# A nanobody interface on a Kurthia GRAM domain protein

## The covered surface

The nanobody covered a patch of a GRAM domain protein from Kurthia, formed by a helical stretch near the amino terminus, the loop after it and the neighboring strands. All structures were computed, and every statement about binding rested on calculation, not experiment.

Target sequence: MENTTSISTHLHAFLNKNERVQVQLVGNFAYVHAETKGTLFATNERICFYAHDDSAFLTFDYYEIDAVILHPDEVIFYNQGERHILSDIEQGNVEEFNQFVIDRMQIKS

Starting nanobody: DVQLVESGGGLVQPGGSLRLSCAASESSFSSYSMAWYRQGPGEQRELVAVINSEGIAYYADSVKGRFTISRDNAKNMVYLLMSNLRPEDTAVYYCNRFNNTPWGQGTQVTVSS

The predicted pose of the binder on its target:
């Protein structure tokens, strides 16, 4: 098991039964009137954001995502009419993340 | 709909202990990760602890070693055992399966020095 013993271990507590993280990014997440550093990750069930200062854990079910806006350096998506942006990305692959989310949105629709 | 009812709060001296309970009405409760949050006076709500369906737990740094989260899936219950309580633990405590679920009324914990 190559990479199971470090970053992903404590994320297991946040996951539902049979839920698995597929892609993740580390960056600055802006939502509503808040902005904080954390991990944005996509699972087989949803997008999740974990704030590194423990201020928030947010979830976005794929069927509730209205749109994904492609951008080379940022993740931008709309959930129930609200725009969410992950910027200043320090870790992870934006294109891979976006493609995974778009694929999951198509399966759910 | 999911309804979450928190209980077990009260007034306690510094160094004391309390056990909070969260009752869930949803029959699929056992499949969800469950969390405790707290909100102090004039503060934003913050994550305290999380437990998944298999009992794997995560704790915020401010409570590690003092708080224990547990669950009883047969009874649809989640617990937070708080030990060595400090005045800064004073807050309304909420359980939730994250932001997609309406917040309950919470339970007040007051640690008086």

Residues were numbered sequentially along each chain, not by an antibody scheme. All mutations were in the binder, and each variant was built on and compared with the working design, the best found up to that point.

## CDR1 and CDR2 at the target helix

The mutation p.Tyr58Met replaced a CDR2 ring that lay against target His10, Phe14 and Tyr50 and hydrogen-bonded to target Asp54. Versus the starting design, predicted binding was far weaker, and no reliable bound arrangement emerged. A flexible methionine probably could not match a flat ring against this aromatic patch.

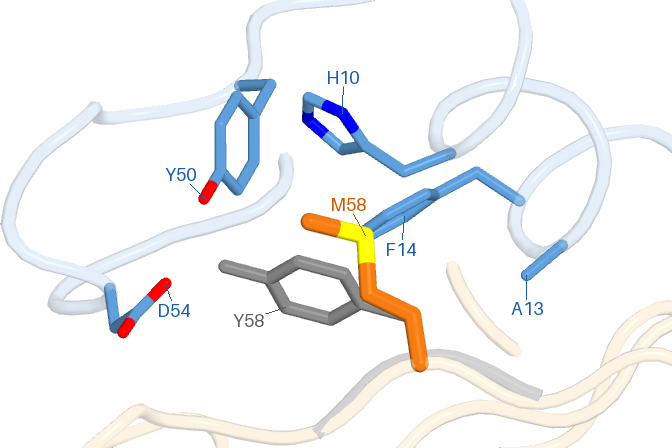
The p.Tyr58Met variant on the earlier pose near target His10, Phe14, Tyr50 and Asp54, with the old side chain gray, the new one orange and target residues blue. Here and below, any dashes link polar atoms that lie close in one sampled model; some don't hold up in repeat predictions, and the text doesn't count them.

The next variant paired p.Ser33Gly with p.Ala57Ser. In CDR1, Ser33 had touched target Phe14 and hydrogen-bonded to the backbone of Ala13 and Leu15, while its own backbone bonded to Asn16. Binder Ala57 had only grazed target Ala13. In silico, the pair lowered affinity, and the binder's placement became uncertain. Glycine may have left a gap and loosened the loop, though neither mutation was tested alone.

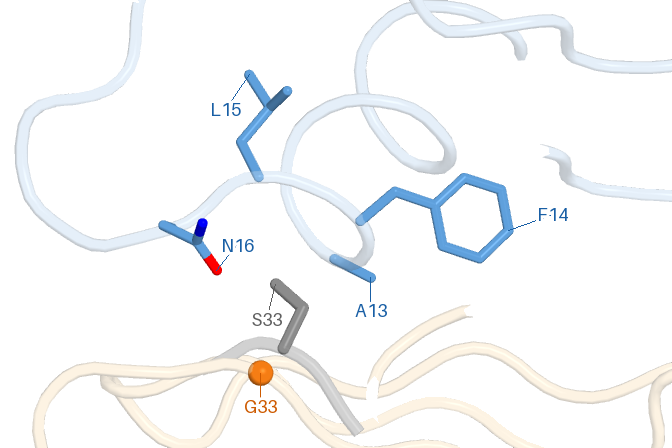
The p.Ser33Gly site with target Ala13, Phe14, Leu15 and Asn16.

In p.Ile51Glu with p.Tyr58Thr, a CDR2 residue at the fringe of target Ala13 changed together with the ring on His10 and Phe14. The predicted effect on binding was strongly negative, with no dependable pose. Threonine was probably too short to cover the patch, and glutamate may have disturbed the nanobody's own packing.

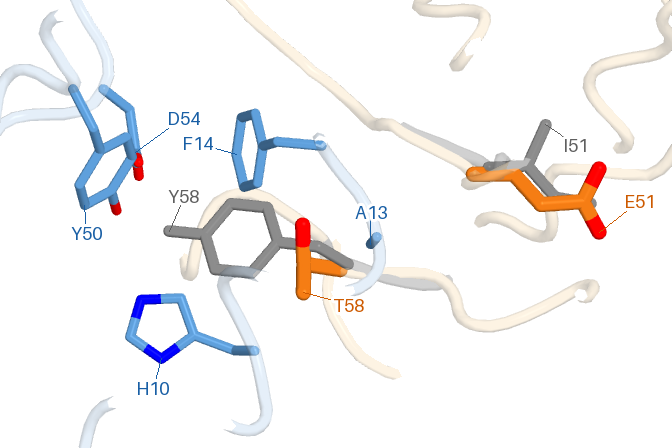
The p.Ile51Glu and p.Tyr58Thr variant on the earlier pose, with target His10, Ala13, Phe14, Tyr50 and Asp54.

The mutations p.Ser33Lys and p.Ala57Tyr enlarged the serine nestled against target residues 13 to 16 and the alanine at the edge of Ala13. Applied to the working design, they strongly disfavored modelled binding, and the complex could not be placed with confidence. Lysine plausibly had no room so close to the target backbone, although the tyrosine may have contributed.

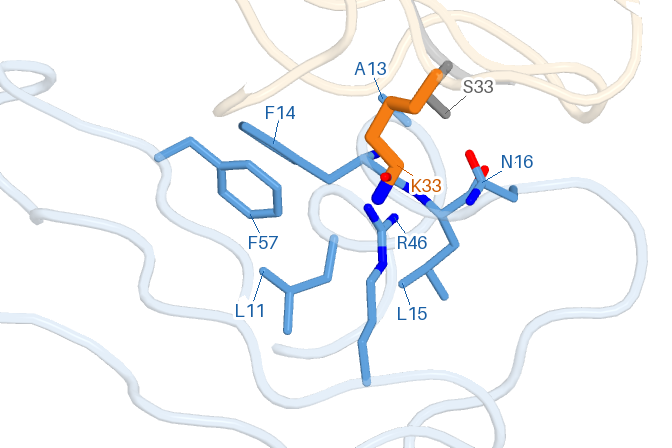
The p.Ser33Lys site on the earlier pose, with target residues including Ala13, Phe14, Leu15, Asn16 and Arg46.

With p.Tyr58Asp, a carboxylate replaced the ring that met target His10, Phe14, Tyr50 and Asp54. This binder was predicted to stick far worse than the working design and had no trustworthy pose. Besides removing the aromatic surface, aspartate may have been repelled by target Asp54.

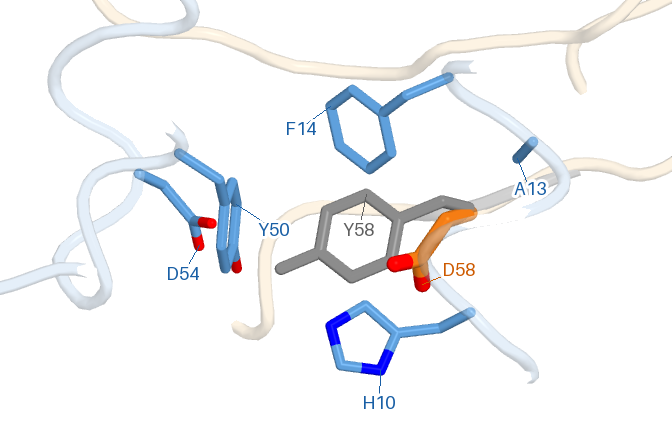
The p.Tyr58Asp variant on the earlier pose, with target His10, Phe14, Tyr50 and Asp54.

The single mutation p.Ala57His altered a residue in marginal contact with target Ala13. Against the working design, computed binding was about equivalent. Histidine also only brushed Ala13, suggesting that this side chain pointed largely away from the target. The starting sequence remained the working design.

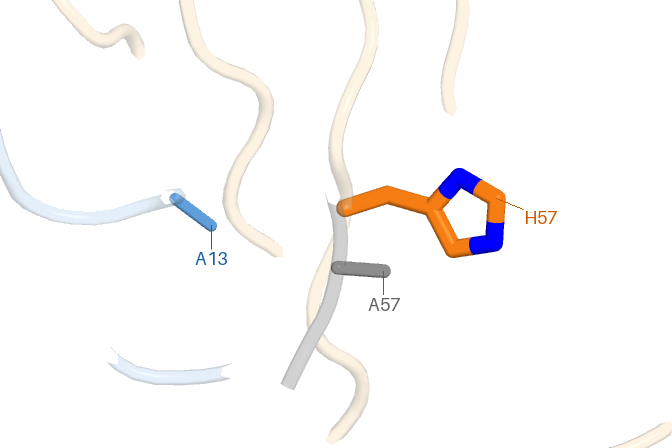
The p.Ala57His site beside target Ala13.

## The polar rim and the aromatic center

One variant combined p.Ser31Arg in CDR1 with p.Asn100Lys in CDR3. Ser31 had shared a backbone-to-backbone hydrogen bond with target Lys17, and Asn100 had scarcely reached target Thr59 and Asp61. In silico, the pair raised affinity, and it became the working design. Arg31 kept the backbone bond, added another to the Lys17 backbone and formed a salt bridge with target Glu45. Lys100 paired with target Asp61 and Glu64, and binder Ile56 gained contact with target His12. Long, positive side chains apparently reached acidic groups that the short ones could not, but their separate shares were unknown.

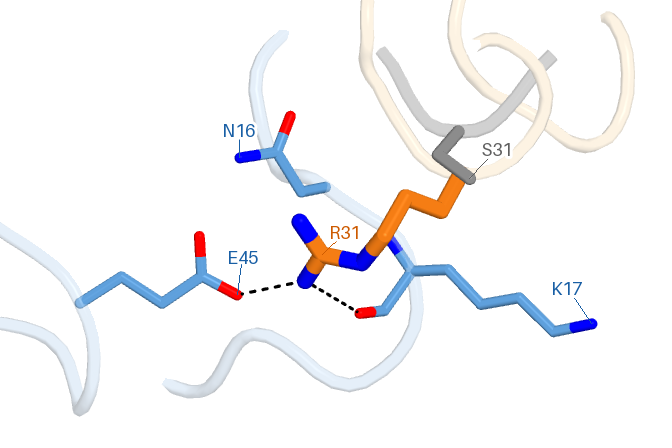
The p.Ser31Arg site with target Asn16, Lys17 and Glu45.

Two aspartates entered CDR2 through p.Asn52Asp and p.Tyr58Asp. Asn52 had rested on target Ala13 and hydrogen-bonded to the His12 backbone, while Tyr58 now lay on His10 and Phe14. The computed effect on binding was strongly negative, leaving no credible pose. Aspartate lacks asparagine's amide hydrogen-bond donor, but p.Tyr58Asp had caused a large predicted loss alone, so little could be concluded about position 52.

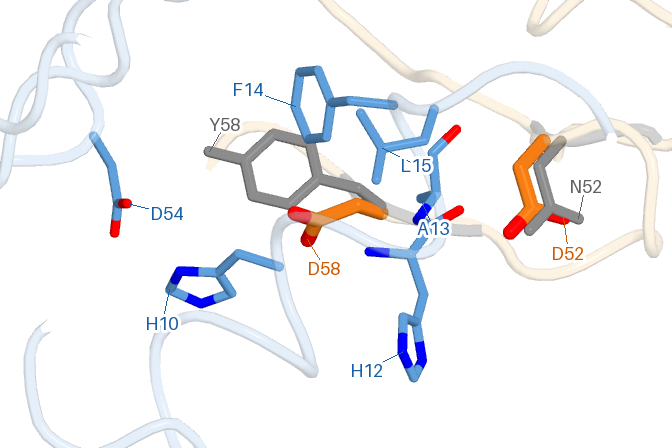
The p.Asn52Asp and p.Tyr58Asp variant on the earlier pose, with target His10, His12, Ala13, Phe14 and Asp54.

The pairing of p.Ser33Pro with p.Lys100Asn changed the serine bonded to target Ala13, Leu15 and Asn16 and reverted the lysine that bridged Asp61 and Glu64. Applied to the working design, it disfavored predicted binding. Pro33 touched target Phe14, Leu15 and Asn16 without hydrogen bonds, and Asn100 merely skimmed Glu64. Proline's lack of a backbone NH, the lost salt bridges, or both could have been responsible.

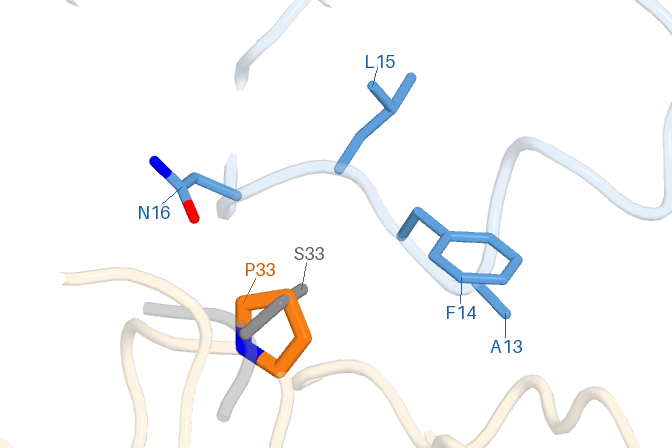
The p.Ser33Pro site with target Ala13, Phe14, Leu15 and Asn16.

The mutations p.Val50Gly and p.Phe98Leu both bordered target Phe14. Val50 in CDR2 had also contacted target Ala13, and Phe98 in CDR3 had also contacted target Phe57 and Thr59. The binder bearing both was expected to stick much worse than the working design, and its position was unresolved. Trimming two side chains probably hollowed out the nonpolar enclosure around Phe14.

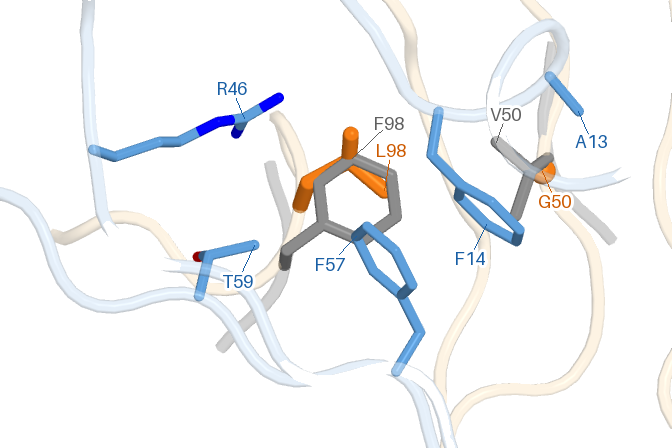
The p.Val50Gly and p.Phe98Leu sites with target Ala13, Phe14, Arg46, Phe57 and Thr59.

## The CDR2 loop and the surroundings of target Phe14

The mutation p.Glu54Asp shortened a CDR2 side chain that had no persistent contact with the target. Versus the working design, predicted binding was essentially equivalent. The aspartate found no partner either, as expected for an exposed position, and the contact of binder Ile56 with target His12 disappeared at no evident cost. The mutation was not kept.

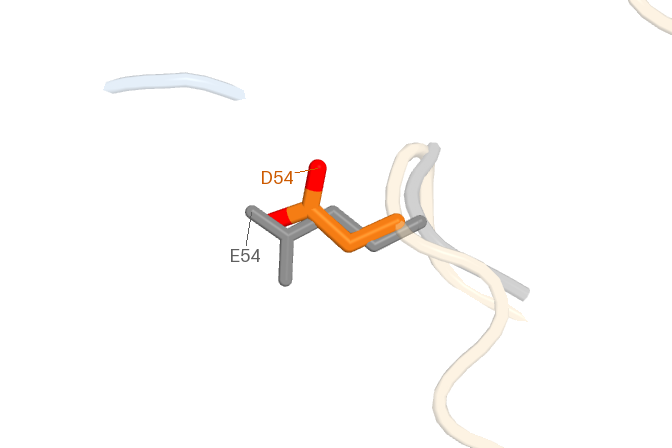
The p.Glu54Asp site, with no target residue near enough to be drawn.

Adjacent residues changed in p.Ala57Thr and p.Tyr58Trp, the former just touching target Ala13 and the latter lying on His10 and Phe14. In silico, affinity rose, and both were carried forward. Trp58 lay against target His10, Phe14 and Asp54 and hydrogen-bonded to His10, whereas Thr57 stayed peripheral. The broader ring was the likelier source, consistent with the losses whenever position 58 was nonaromatic, but it was not tested alone.

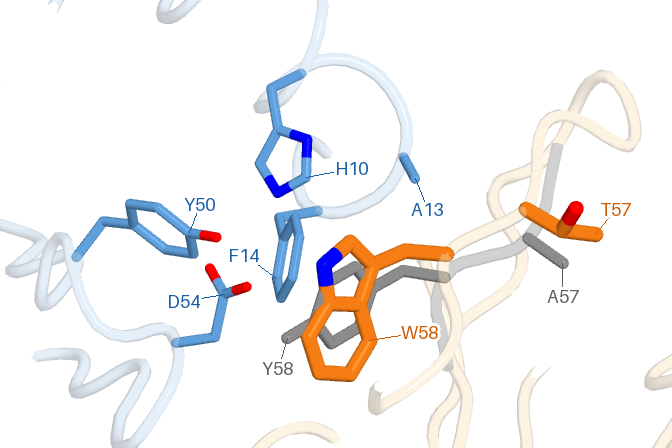
The p.Ala57Thr and p.Tyr58Trp sites with target His10, Ala13, Phe14, Tyr50 and Asp54.

In p.Asn52Ile with p.Phe98Pro, the replaced residues were the asparagine bonded to the target His12 backbone and the ring on target Phe14 and Phe57. The modelled effect on binding was sharply negative, and no convincing complex formed. Isoleucine could not supply that hydrogen bond, and proline both removed the ring and constrained CDR3, so either might have sufficed.

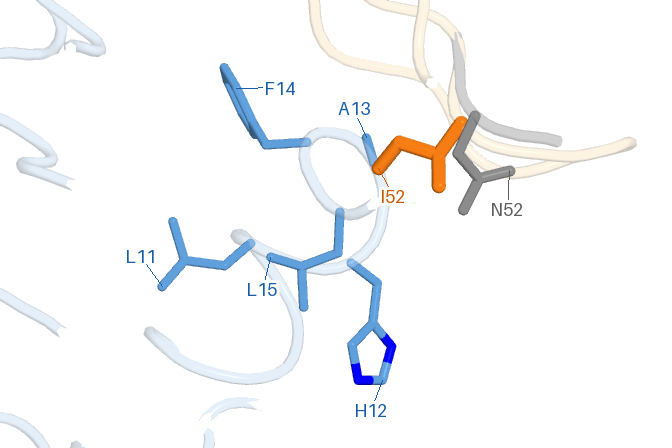
The p.Asn52Ile site on the earlier pose, with target Leu11, His12, Ala13, Phe14 and Leu15.

On its own, p.Ser33Ala removed the hydroxyl from the serine that touched target Phe14 and bonded to Ala13, Leu15 and Asn16. Applied to the working design, it favored predicted binding and was adopted. Ala33 gave up the bonds to Ala13 and Leu15 but kept the Phe14 contact and the backbone bond to Asn16. In CDR3, Asn99 gained hydrogen bonds to the backbone and side chain of target Thr59. The hydroxyl thus seemed dispensable, and a methyl group may have fitted this tight site better while preserving the backbone behavior that glycine and proline would alter.

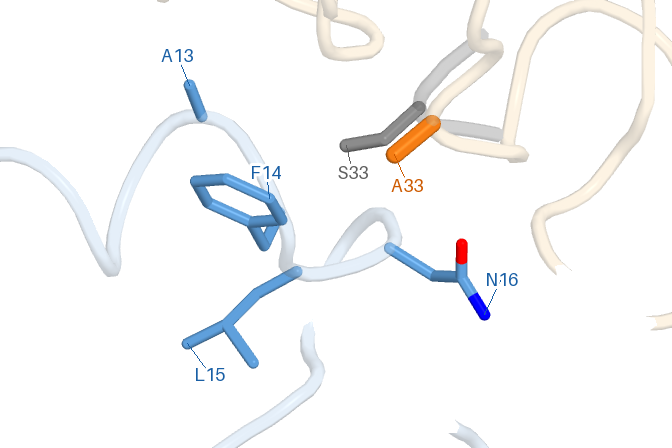
The p.Ser33Ala site with target Ala13, Phe14, Leu15 and Asn16.

## CDR3 on the target strand and the loop around Lys17

The variant with p.Phe98Tyr and p.Asn99Glu altered the ring on target Phe14, Phe57 and Thr59 and the asparagine that touched target Leu58 and bonded to Thr59. It was predicted to stick far worse than the working design. Tyr98 retained the same partners, but Glu99 made no lasting contact. This pointed to the glutamate, which lacked an amide donor and brought negative charge toward an acidic region, although a cost from the tyrosine hydroxyl could not be excluded.

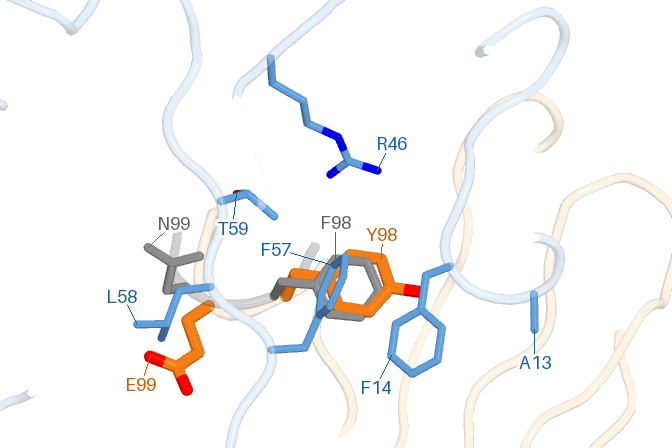
The p.Phe98Tyr and p.Asn99Glu sites with target residues including Phe14, Phe57, Leu58 and Thr59.

The mutations p.Arg31Tyr and p.Phe98Val replaced the arginine that engaged target Lys17 and Glu45 and the ring spanning target Phe14, Phe57 and Thr59. Compared with the working design, computed binding was weaker. Tyr31 lay along target Asn16, Lys17 and Glu45 and kept the backbone-to-backbone bond, but offered Glu45 a hydrogen bond in place of a salt bridge. Val98 no longer reached Thr59, binder Asn99 left target Leu58, and binder Lys100 lost target Glu64. Reduced charge pairing and a shifted CDR3 may both have mattered.

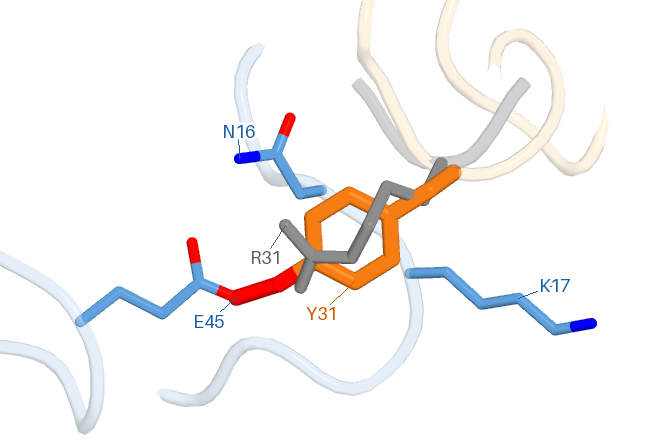
The p.Arg31Tyr site with target Asn16, Lys17 and Glu45.

The mutation p.Ser53Thr added a methyl group to a CDR2 residue that had lightly touched target Lys17. In silico, it lowered affinity. Thr53 pressed more closely on Lys17, but binder Arg31 lost its additional bond to the Lys17 backbone, and binder Asn99 lost both bonds to target Thr59. The extra bulk may have nudged the binder out of register.

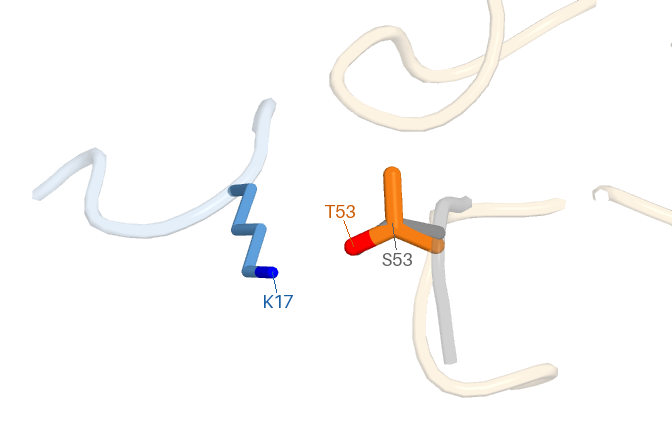
The p.Ser53Thr site beside target Lys17.

Together, p.Ser53Gly and p.Lys100Ser shortened the serine near target Lys17 and the lysine paired with target Asp61 and Glu64. The predicted effect on binding was strongly negative, and no pose was well supported. Serine could not form those salt bridges, and glycine may have made CDR2 more flexible.

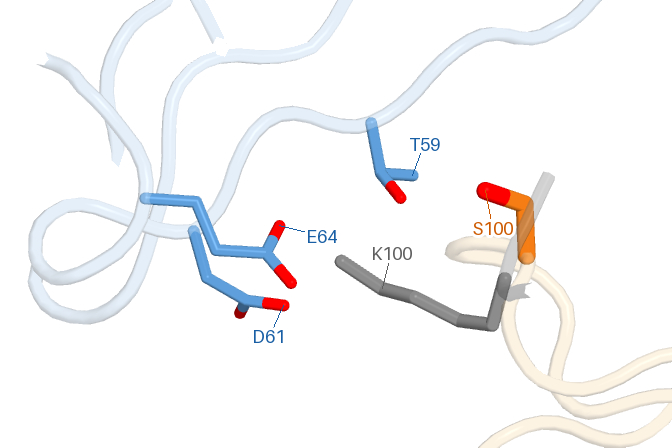
The p.Lys100Ser site on the earlier pose, with target Thr59, Asp61 and Glu64.

## What the target favored

The best design overall carried p.Ser31Arg, p.Ser33Ala, p.Ala57Thr, p.Tyr58Trp and p.Asn100Lys. It was predicted to bind far better than the starting nanobody, through a confidently modelled interface.

Final nanobody: DVQLVESGGGLVQPGGSLRLSCAASESSFSRYAMAWYRQGPGEQRELVAVINSEGITWYADSVKGRFTISRDNAKNMVYLLMSNLRPEDTAVYYCNRFNKTPWGQGTQVTVSS

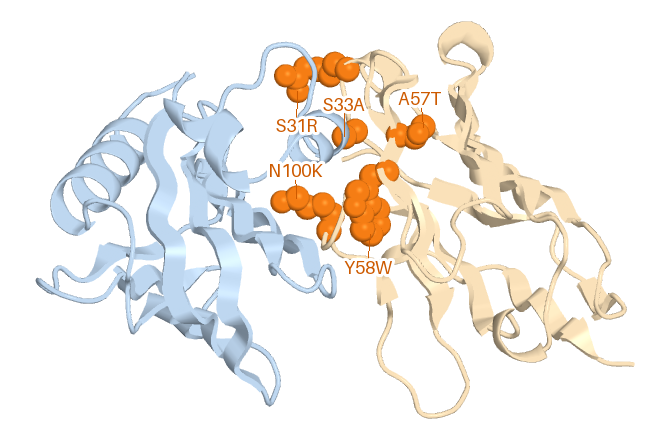
The final complex, with the target pale blue, the binder pale orange and the side chains that differed from the start as orange spheres.

The predictions favored a close nonpolar enclosure of target Phe14, built from binder Ala33, framework Leu47, Val50, Trp58 and Phe98. Position 58 called for a broad aromatic ring that also covered target His10, and position 33 for a small side chain, with alanine preferred to serine. Phenylalanine at 98 linked Phe14 to the target strand, although its replacements were all tested alongside other mutations.

Around this center, the models favored long, positive side chains at binder positions 31 and 100, facing target Glu45 and the Asp61 and Glu64 pair, respectively. Asparagines at 52 and 99 supplied hydrogen bonds to the target His12 backbone and Thr59, and Ile56 covered target His12 and Ala13. Binder positions 54 and 57 appeared tolerant of the few changes tested alone.

The clearest things to avoid were a nonaromatic residue at 58 and branching at 53. On the less direct evidence of paired mutations, the predictions also argued against glycine, proline or lysine at 33, smaller side chains at 50 and 98, loss of the amide at 52 or 99, and removal of the positive charges facing the target's acidic rim.